# Antibody Fv design against a Methylobacterium RelE/ParE family toxin

The starting design was an antibody Fv set against the helices and N-terminal strand of a type II toxin-antitoxin system RelE/ParE family toxin from Methylobacterium.

Target: MRLRYTPEAADELERILNGISETSPSGGRRVLARIQAATDRLLDQPRSGPPTDLRPMRRTLARPYLIFYTLTEDEVVVVGIRHGARDPATMPDAPSDAP

Starting design: VH: EVQLVQSGAEVKKPGASVKVSCKASGYTFTDFAMYWVRQAPGQGLEWIGEIGPKSGATNFNEKFKSRATLTVDTSTSTAYLELSSLRSEDTAVYYCARGFFGGYWGQGTLVTVSS VL: DIQMTQSPSSLSASVGDRVTITCKASQNIGKLLAWFQQKPGKAPKGLIRSIIYQQSGVPSRFSGSGSGTDFTLTISSLQPEDFATYYCQQISATPFTFGQGTKVEIK

Structure prediction before any mutation:
Amino acid sequence: MRLRYTPEAADELERILNGISETSPSGGRRVLARIQAATDRLLDQPRSGPPTDLRPMRRTLARPYLIFYTLTEDEVVVVGIRHGARDPATMPDAPSDAP
Amino acid sequence: EVQLVQSGAEVKKPGASVKVSCKASGYTFTDFAMYWVRQAPGQGLEWIGEIGPKSGATNFNEKFKSRATLTVDTSTSTAYLELSSLRSEDTAVYYCARGFFGGYWGQGTLVTVSS
Amino acid sequence: DIQMTQSPSSLSASVGDRVTITCKASQNIGKLLAWFQQKPGKAPKGLIRSIIYQQSGVPSRFSGSGSGTDFTLTISSLQPEDFATYYCQQISATPFTFGQGTKVEIK
């Protein structure tokens, strides 16, 4: 299994890390490490994240963030990353779809 | 599309200062940090420092800390590197790069320091 | 400062060859390492962000591996457009140092 980010998810990850790093450079690195650990677990157990209301999208936790992803035959595709304190109802029904 | 467009080549004498600009477009300028990197002719890459555009907070390679100033102008989406007390060893191509991972780079600015 | 040592300094290979470039950190950096490609007269281009995250638009023949201090960039089937200098960069602690580079030449 390979890990891939959609362009929108990659921009969101970078925006999150830059925002944290402006006030806490070590905090940005810690958040990156948590997200990597979560995606490593997905590469090992791709179906471990529960489904969302929008099939086939799934989610997993990298506290305090939620990672939204889909599966292909050979890829885990991260399609969105959101802070867990955000109201899920204000998120789009699906993050941007990309191959 | 994300673009970083840098100012043109500079020729300076030892002891002078240079200010390189990096104008960003195609994204929300204040959402991403700006890195500065240089490359002396025939040499590898050297990280100079970074600036957070919202706070103005900076981090520097200690080698440059006393001579380098990083600033931004958010109204023009432009980042600046100023390097003072120039030496011949400062002859290099200077790059700006967006973000934590350096995913987008400016075209480079050649700064030549010679008597 | 964290020292990054690449090997080899240069190599020659044929189209279709498997190429391996290594990068060693002077201390444990976890997986906080990126790989860049630079062609003559051009700015560096990101290939792999933080070892396991391949940048969009990068060919699948490029892959990174490693954790801790020892890291590898692999090109599974070298193409003519892959001749360049390759750099690793650690992003664990400032200053975010680069390796000295590995020049890949196509026979």
């Amino acid at each position: 299994m390979r890990l891939r980010y959609t362009p929108e998810a990659a921009d969101e990850l970078e925006r999150i890390l830059n925002g944290i790093s402006e006030t806490s450079p070590s905090g940005g690195r810690r958040v990156l490490a948590r997200i990597q650990a979560a995606t490593d677990r997905l590469l090992d157990q791709p179906r471990s994240g529960p489904p969302t209301d929008l099939r086939p999208m799934r989610r997993t936790l990298a506290r305090p963030y939620l990672i939204f992803y889909t599966l292909t035959e050979d890829e885990v595709v991260v399609v969105g990353i959101r802070h867990g304190a955000r109201d899920p109802a204000t998120m789009p029904d699906a993050p941007s779809d990309a191959p | 599309e994300v673009q970083l467009v840098q100012s043109g080549a500079e020729v300076k004498k030892p002891g002078a200062s240079v200010k390189v600009s990096c104008k960003a477009s195609g994204y929300t300028f204040t959402d991403f940090a700006m890195y500065w990197v240089r490359q002396a002719p025939g040499q590898g890459l050297e990280w100079i420092g970074e600036i957070g555009p919202k706070s103005g907070a900076t981090n520097f390679n200690e080698k440059f800390k006393s001579r380098a100033t990083l600033t931004v102008d958010t109204s023009t989406s432009t980042a600046y590197l100023e390097l003072s007390s120039l030496r011949s060893e400062d002859t290099a191509v200077y790059y700006c790069a967006r973000g934590f991972f350096g995913g987008y780079w400016g075209q480079g600015t050649l700064v030549t320091v010679s008597s | 400062d964290i020292q990054m040592t690449q090997s080899p300094s240069s190599l020659s290979a044929s189209v279709g060859d498997r190429v391996t470039i290594t990068c060693k950190a002077s201390q444990n950096i976890g997986k906080l390492l990126a790989w860049f490609q630079q062609k003559p007269g051009k700015a560096p281009k990101g290939l792999i962000r933080s070892i396991i995250y391949q940048q969009s638009g990068v060919p699948s023949r490029f892959s990174g591996s490693g954790s801790g201090t020892d890291f590898t960039l692999t090109i599974s089937s070298l193409q003519p457009e892959d001749f360049a200098t390759y750099y690793c960069q650690q992003i664990s602690a400032t200053p975010f140092t680069f390796g000295q580079g590995t020049k890949v030449e196509i026979k």

However plausible, all structures and binding effects here are computed predictions, not measurements. Binder residues are marked HC (heavy chain) or LC (light chain) and numbered sequentially along each chain; unmarked residues are the target's.

HC Phe100 and Phe101 rested on Leu17 and Leu32, while HC Asp31 and Arg98 formed salt bridges along the first helix. LC Tyr53 lay against Tyr5 and Ala10, and LC Lys31 paired with Asp40. Each step modified the parent, the best design so far.

## 1. HC D31L + G99L

Swapped into the parent, HC D31L + G99L impaired predicted binding. HC Asp31 had paired with Arg15, and HC Gly99 had grazed Glu14 and Asn18. The variant had no reliable pose; lost charge or crowding could be responsible.

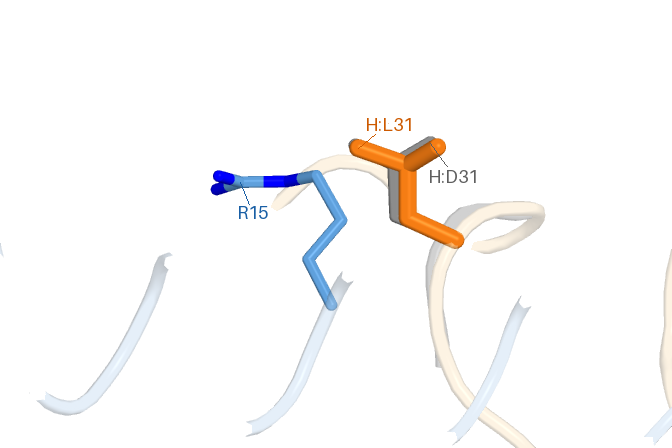
HC D31L near Arg15, overlaid on the parent's pose, with the old side chain gray, the new one orange and target residues blue. Throughout, dashed lines are the polar contacts of just the one model drawn; the text counts only contacts that most of the models share.

## 2. HC F32L + F100Y

Given HC F32L + F100Y, predicted binding dropped. HC Phe32 had covered Glu14, Arg15 and Asn18, and HC Phe100 had met Leu17 and Leu32. No dependable pose emerged to distinguish losing one ring from adding a hydroxyl to the other.

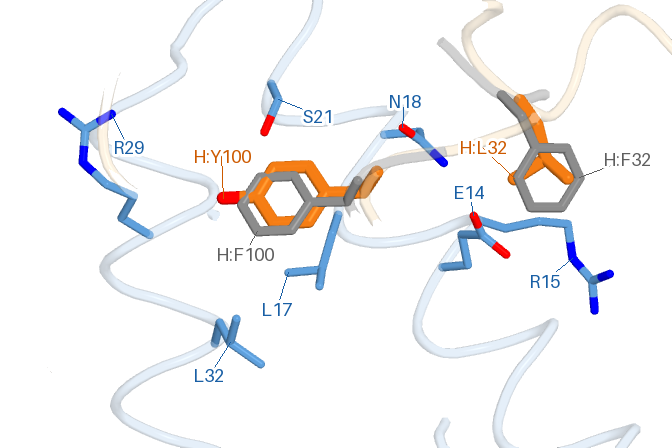
HC F32L + F100Y with Glu14, Arg15, Leu17, Asn18 and Leu32.

## 3. HC F32I + P53R

Benchmarked against the parent, HC F32I + P53R ranked lower for predicted binding. HC Phe32 again lost its ring, and HC Pro53, at the edge of Glu22, became arginine. The pose was uncertain, but removing the ring was a plausible cost shared with step 2.

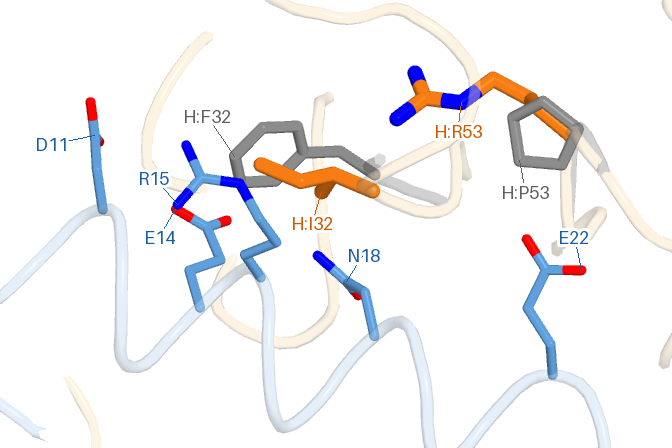
HC F32I + P53R, overlaid on the parent's pose, near Glu14, Arg15, Asn18 and Glu22.

## 4. HC G99A + LC Y53F

With HC G99A + LC Y53F, the modelled complex was about as stable as before. HC Ala99 made a backbone hydrogen bond to Asn18, while HC Lys54 lost its bond to Glu22. LC Phe53 kept Tyr5 and Ala10 and added Leu13, so the hydroxyl appeared dispensable. The parent stayed.

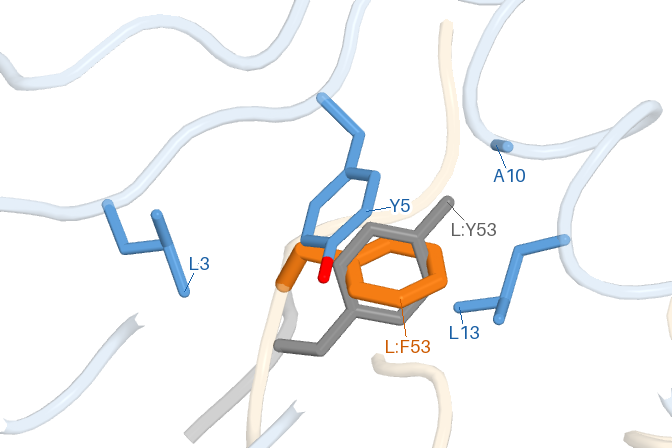
LC Y53F among Leu3, Tyr5, Ala10 and Leu13.

## 5. HC F101I + LC S56D

HC F101I + LC S56D came out roughly equivalent to the parent in prediction. HC Ile101 gave up the ring's contacts with Leu17 and Leu32 and only brushed Glu14, while LC Asp56 settled closer against Pro7. These changes may have cancelled out; neither was kept.

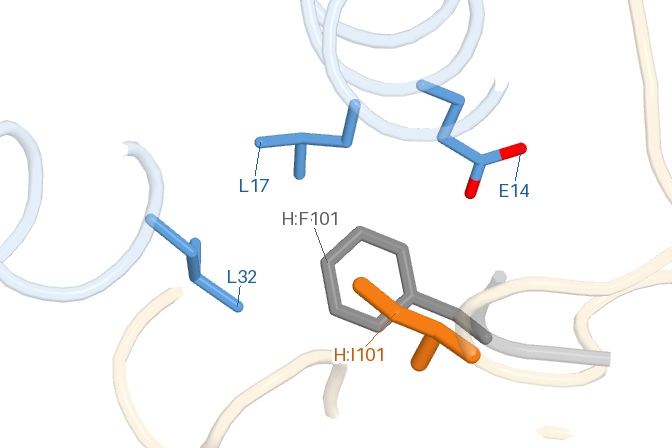
HC F101I beside Glu14, Leu17 and Leu32.

## 6. LC G30I + Y53M

Introducing LC G30I + Y53M boosted predicted binding, and both swaps were kept. LC Ile30 just reached Q36's side of the helix, and LC Lys31 gained contact there with Gln36. LC Met53 only skimmed Tyr5, where tyrosine had lain against both Tyr5 and Ala10. These contacts did not readily explain the gain.

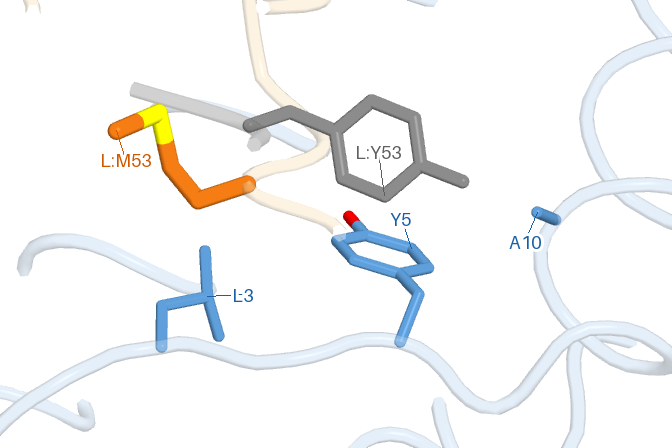
LC Y53M near Leu3, Tyr5 and Ala10.

## 7. HC F100T + LC L32V

Predicted binding stayed about level with HC F100T + LC L32V. HC Thr100 traded packing against Leu17 for hydrogen bonds to Asn18. LC Val32 kept the target's Leu32 but lost Arg29, which LC Ile30 picked up. Polar contacts may have offset the lost packing. The parent was retained.

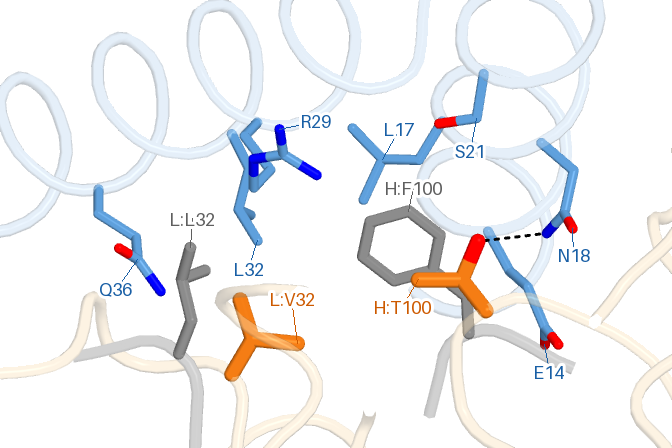
HC F100T + LC L32V with Leu17, Asn18, Arg29 and Leu32.

## 8. LC I52G + S92Y

The LC I52G + S92Y variant ranked far higher for predicted binding and became the parent. LC Ile52 had leaned on Tyr5, whereas LC Gly52 bonded to it backbone to backbone. Removing the side chain probably let the loop approach the strand. LC Tyr92 lost serine's backbone bond to Arg29 and hardly touched it, although neither swap was tested alone.

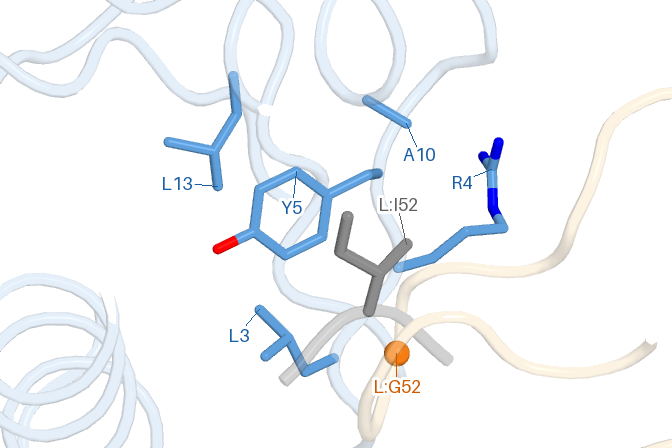
LC I52G beside Leu3, Arg4 and Tyr5.

## 9. HC F32Y + A57V

Once the binder acquired HC F32Y + A57V, the modelled complex was more stable, and both were carried forward. HC Tyr32 kept Glu14 and Asn18 and added Arg15, perhaps because a polar-tipped ring suits this charged surface. HC Val57, like alanine, only grazed Glu22.

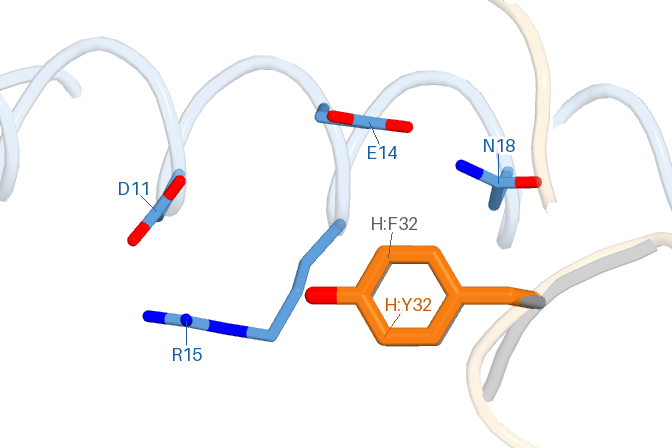
HC F32Y with Asp11, Glu14, Arg15 and Asn18.

## 10. LC G52F + M53V

LC G52F + M53V was predicted to be far weaker than the parent. LC Gly52 had bonded to the Tyr5 backbone, and LC Met53 by now nestled among Tyr5, Ala10 and Leu13. No reliable pose resulted. Phenylalanine may have blocked the approach to the strand, and valine may have been too short.

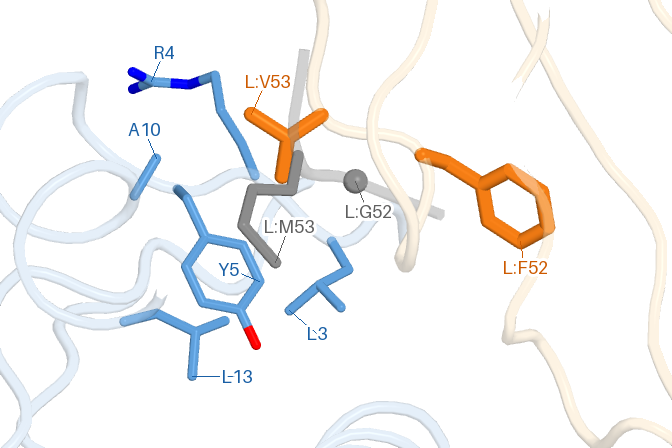
LC G52F + M53V near Tyr5, Ala10 and Leu13.

## 11. LC G52I + M53Y

Swapping in LC G52I + M53Y, both starting residues, severely impaired predicted binding. LC Ile52 touched Tyr5 and Leu32 but lacked the backbone bond, and LC Tyr53 missed Leu13. HC Lys54 and Ser55 also lost packing against Glu22. Side-chain contact seemed a poor substitute for backbone pairing.

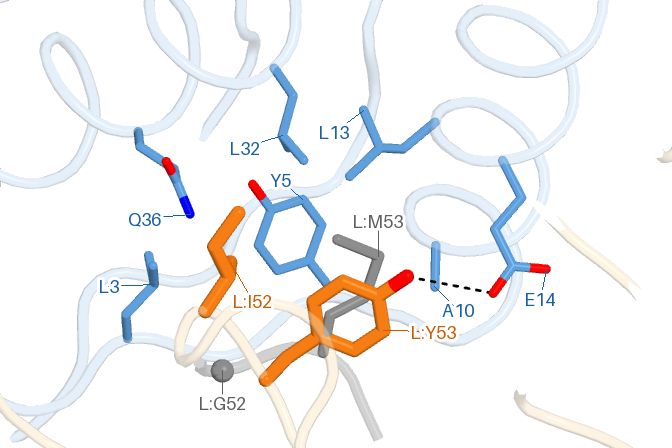
LC G52I + M53Y with Tyr5, Ala10, Leu13 and Leu32.

## 12. HC Y32F + F101W

Given HC Y32F + F101W, predicted binding fell sharply. HC Phe32 still met Glu14, Arg15 and Asn18, and HC Trp101 still met Glu14, Leu17 and Leu32. Elsewhere, HC Arg98 gained a salt bridge to Glu14 and HC Lys54 lost packing against Glu22. Such modest shifts left the size of the drop unexplained.

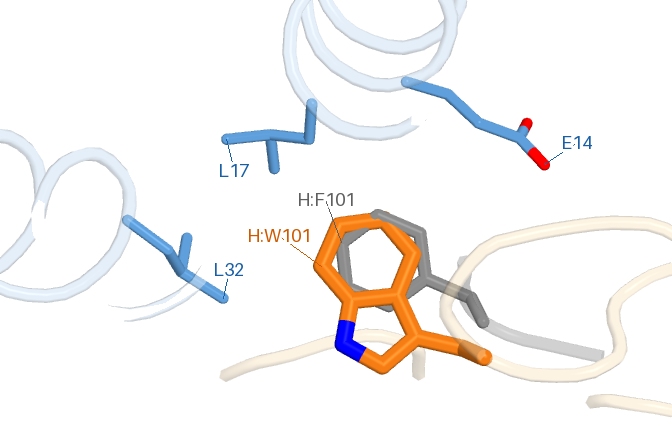
HC F101W against Glu14, Leu17 and Leu32.

## 13. HC F101I + LC G52N

Against the parent, HC F101I + LC G52N ranked far lower for predicted binding. HC Ile101 kept Leu17 but lost Glu14 and Leu32, and LC Asn52 lost the Tyr5 bond and held no stable contact. Since HC F101I had been tolerated in step 5, losing glycine was the likelier cause, though that parent differed.

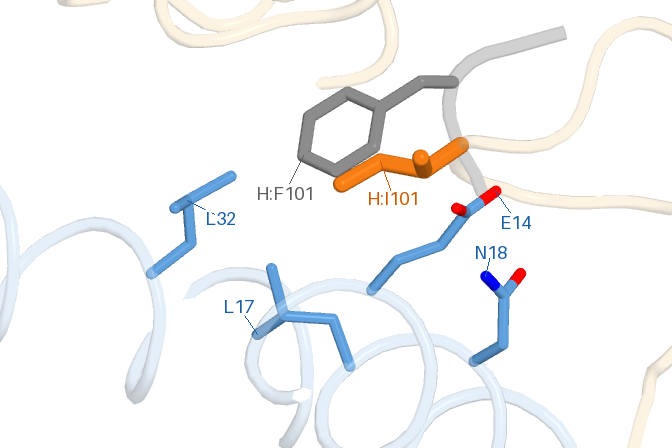
HC F101I with Glu14, Leu17, Asn18 and Leu32.

## 14. LC L32F + F96L

With LC L32F + F96L, the modelled complex was less stable. LC Phe32 added Ala33 and Gln36 to leucine's contacts with Arg29 and Leu32, while LC Leu96 lost phenylalanine's contact with Arg29. The larger ring touched more of the helix but may have fitted it less comfortably.

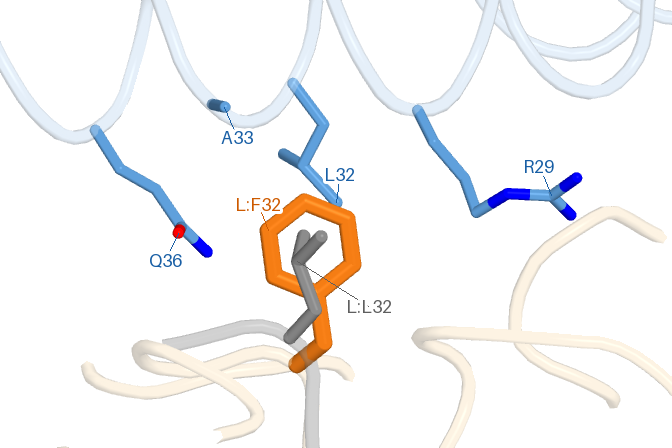
LC L32F against Arg29, Leu32, Ala33 and Gln36.

## 15. LC I91N + F96L

LC I91N + F96L was predicted to be stronger than the parent and replaced it. LC Asn91 hydrogen-bonded to Arg29 through its side chain, where isoleucine had used its backbone; an amide oxygen suits arginine's donor groups. LC Leu96 stayed against Arg29 this time, and LC Ile30 gained Ala33 and Gln36. With LC F96L common to this step and the previous one, its partner swap apparently made the difference.

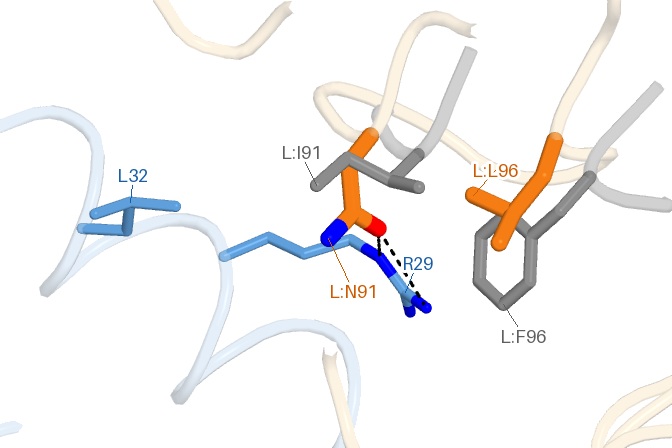
LC I91N + F96L with Arg29 and Leu32.

## 16. HC Y32N + LC M53Q

Introducing HC Y32N + LC M53Q greatly impaired predicted binding. HC Asn32 still touched Asn18, but neighbouring HC Ala33 lost its backbone bond there. LC Gln53 bonded to the Tyr5 backbone while giving up Ala10 and Leu13. A polar amide probably suited that hydrophobic patch poorly, though the lost ring could also have mattered.

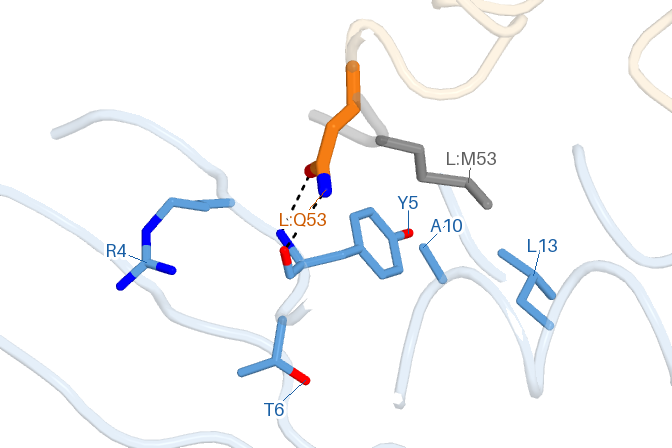
LC M53Q near Tyr5, Ala10 and Leu13.

## 17. HC S55N + LC L32P

Predicted binding held roughly level with HC S55N + LC L32P. HC Asn55 exchanged serine's hydrogen bonds with Glu22 for one to the Thr23 backbone. LC Pro32 kept Leu32 and Ala33 but lost Gln36. Both sites seemed to have some latitude, and neither swap was kept.

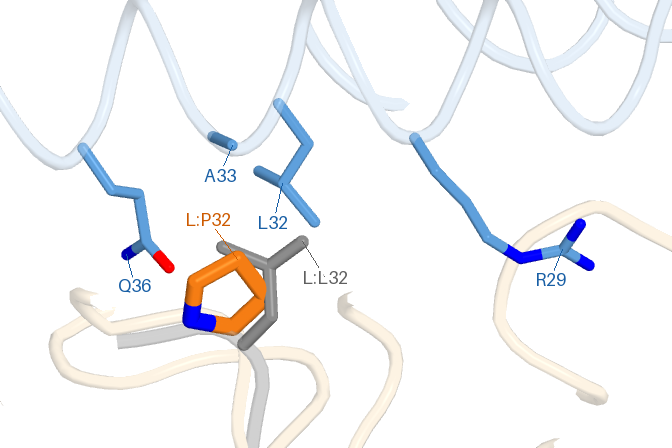
LC L32P with Arg29, Leu32, Ala33 and Gln36.

## 18. HC K54Y + LC R49I

The HC K54Y + LC R49I variant ranked far below the parent for predicted binding. HC Tyr54 kept the backbone bond to Glu22 but lost its packing. The framework residue LC Arg49 had touched Ala10 and formed salt bridges with Asp11 and Glu14, whereas isoleucine made no lasting contact. Removing positive charge beside these acids was the likely cost.

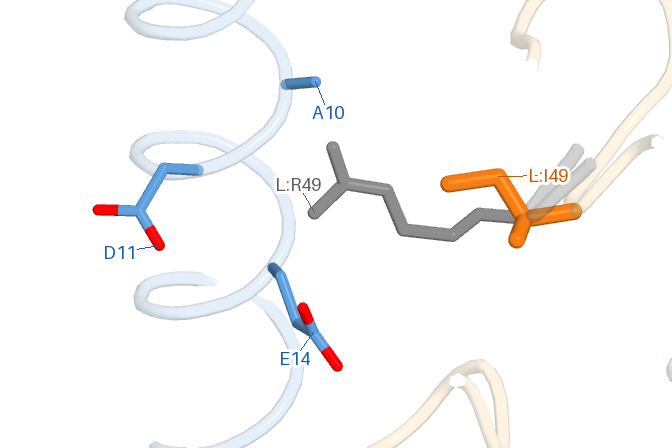
LC R49I near Ala10, Asp11 and Glu14.

## The final design and what the target wants

The best design came from step 15 and carried HC F32Y + A57V and LC G30I + I52G + Y53M + I91N + S92Y + F96L. Its predicted binding was far better than the start's, with a confidently modelled interface.

Final design: VH: EVQLVQSGAEVKKPGASVKVSCKASGYTFTDYAMYWVRQAPGQGLEWIGEIGPKSGVTNFNEKFKSRATLTVDTSTSTAYLELSSLRSEDTAVYYCARGFFGGYWGQGTLVTVSS VL: DIQMTQSPSSLSASVGDRVTITCKASQNIIKLLAWFQQKPGKAPKGLIRSIGMQQSGVPSRFSGSGSGTDFTLTISSLQPEDFATYYCQQNYATPLTFGQGTKVEIK

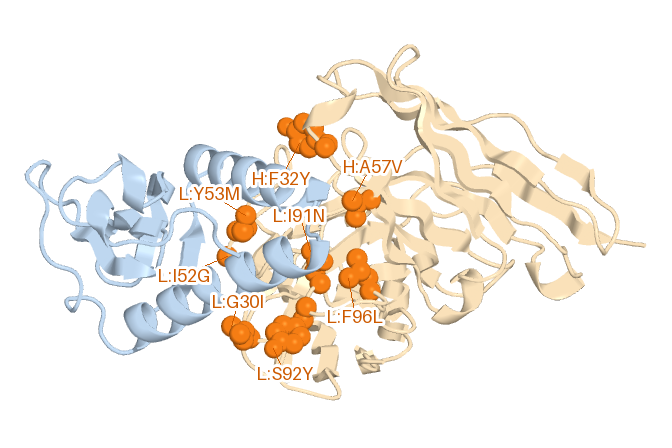
The whole final complex, with the target pale blue, the binder pale orange and side chains that differ from the start as orange spheres.

Although swaps always came in pairs, the predictions most consistently favored LC Gly52, backbone-paired with Tyr5, beside a hydrophobic LC Met53 reaching Ala10 and Leu13. They also favored an aromatic HC Tyr32 over Asn18, LC Arg49 facing Asp11 and Glu14, and LC Asn91 with Leu96 at Arg29.

HC Phe100 and Phe101 covered Leu17 and Leu32, though smaller residues were sometimes tolerated. LC Ile30 and Lys31 held the helix around Gln36 and Asp40, and HC Lys54 and Ser55 held Glu22.

The predictions argued against any of the side chains tried at LC position 52, a short or polar residue at LC 53, and removing the ring at HC 32 or the charge at LC 49. Extra bulk at HC 101 or LC 32 also appeared only in weaker variants.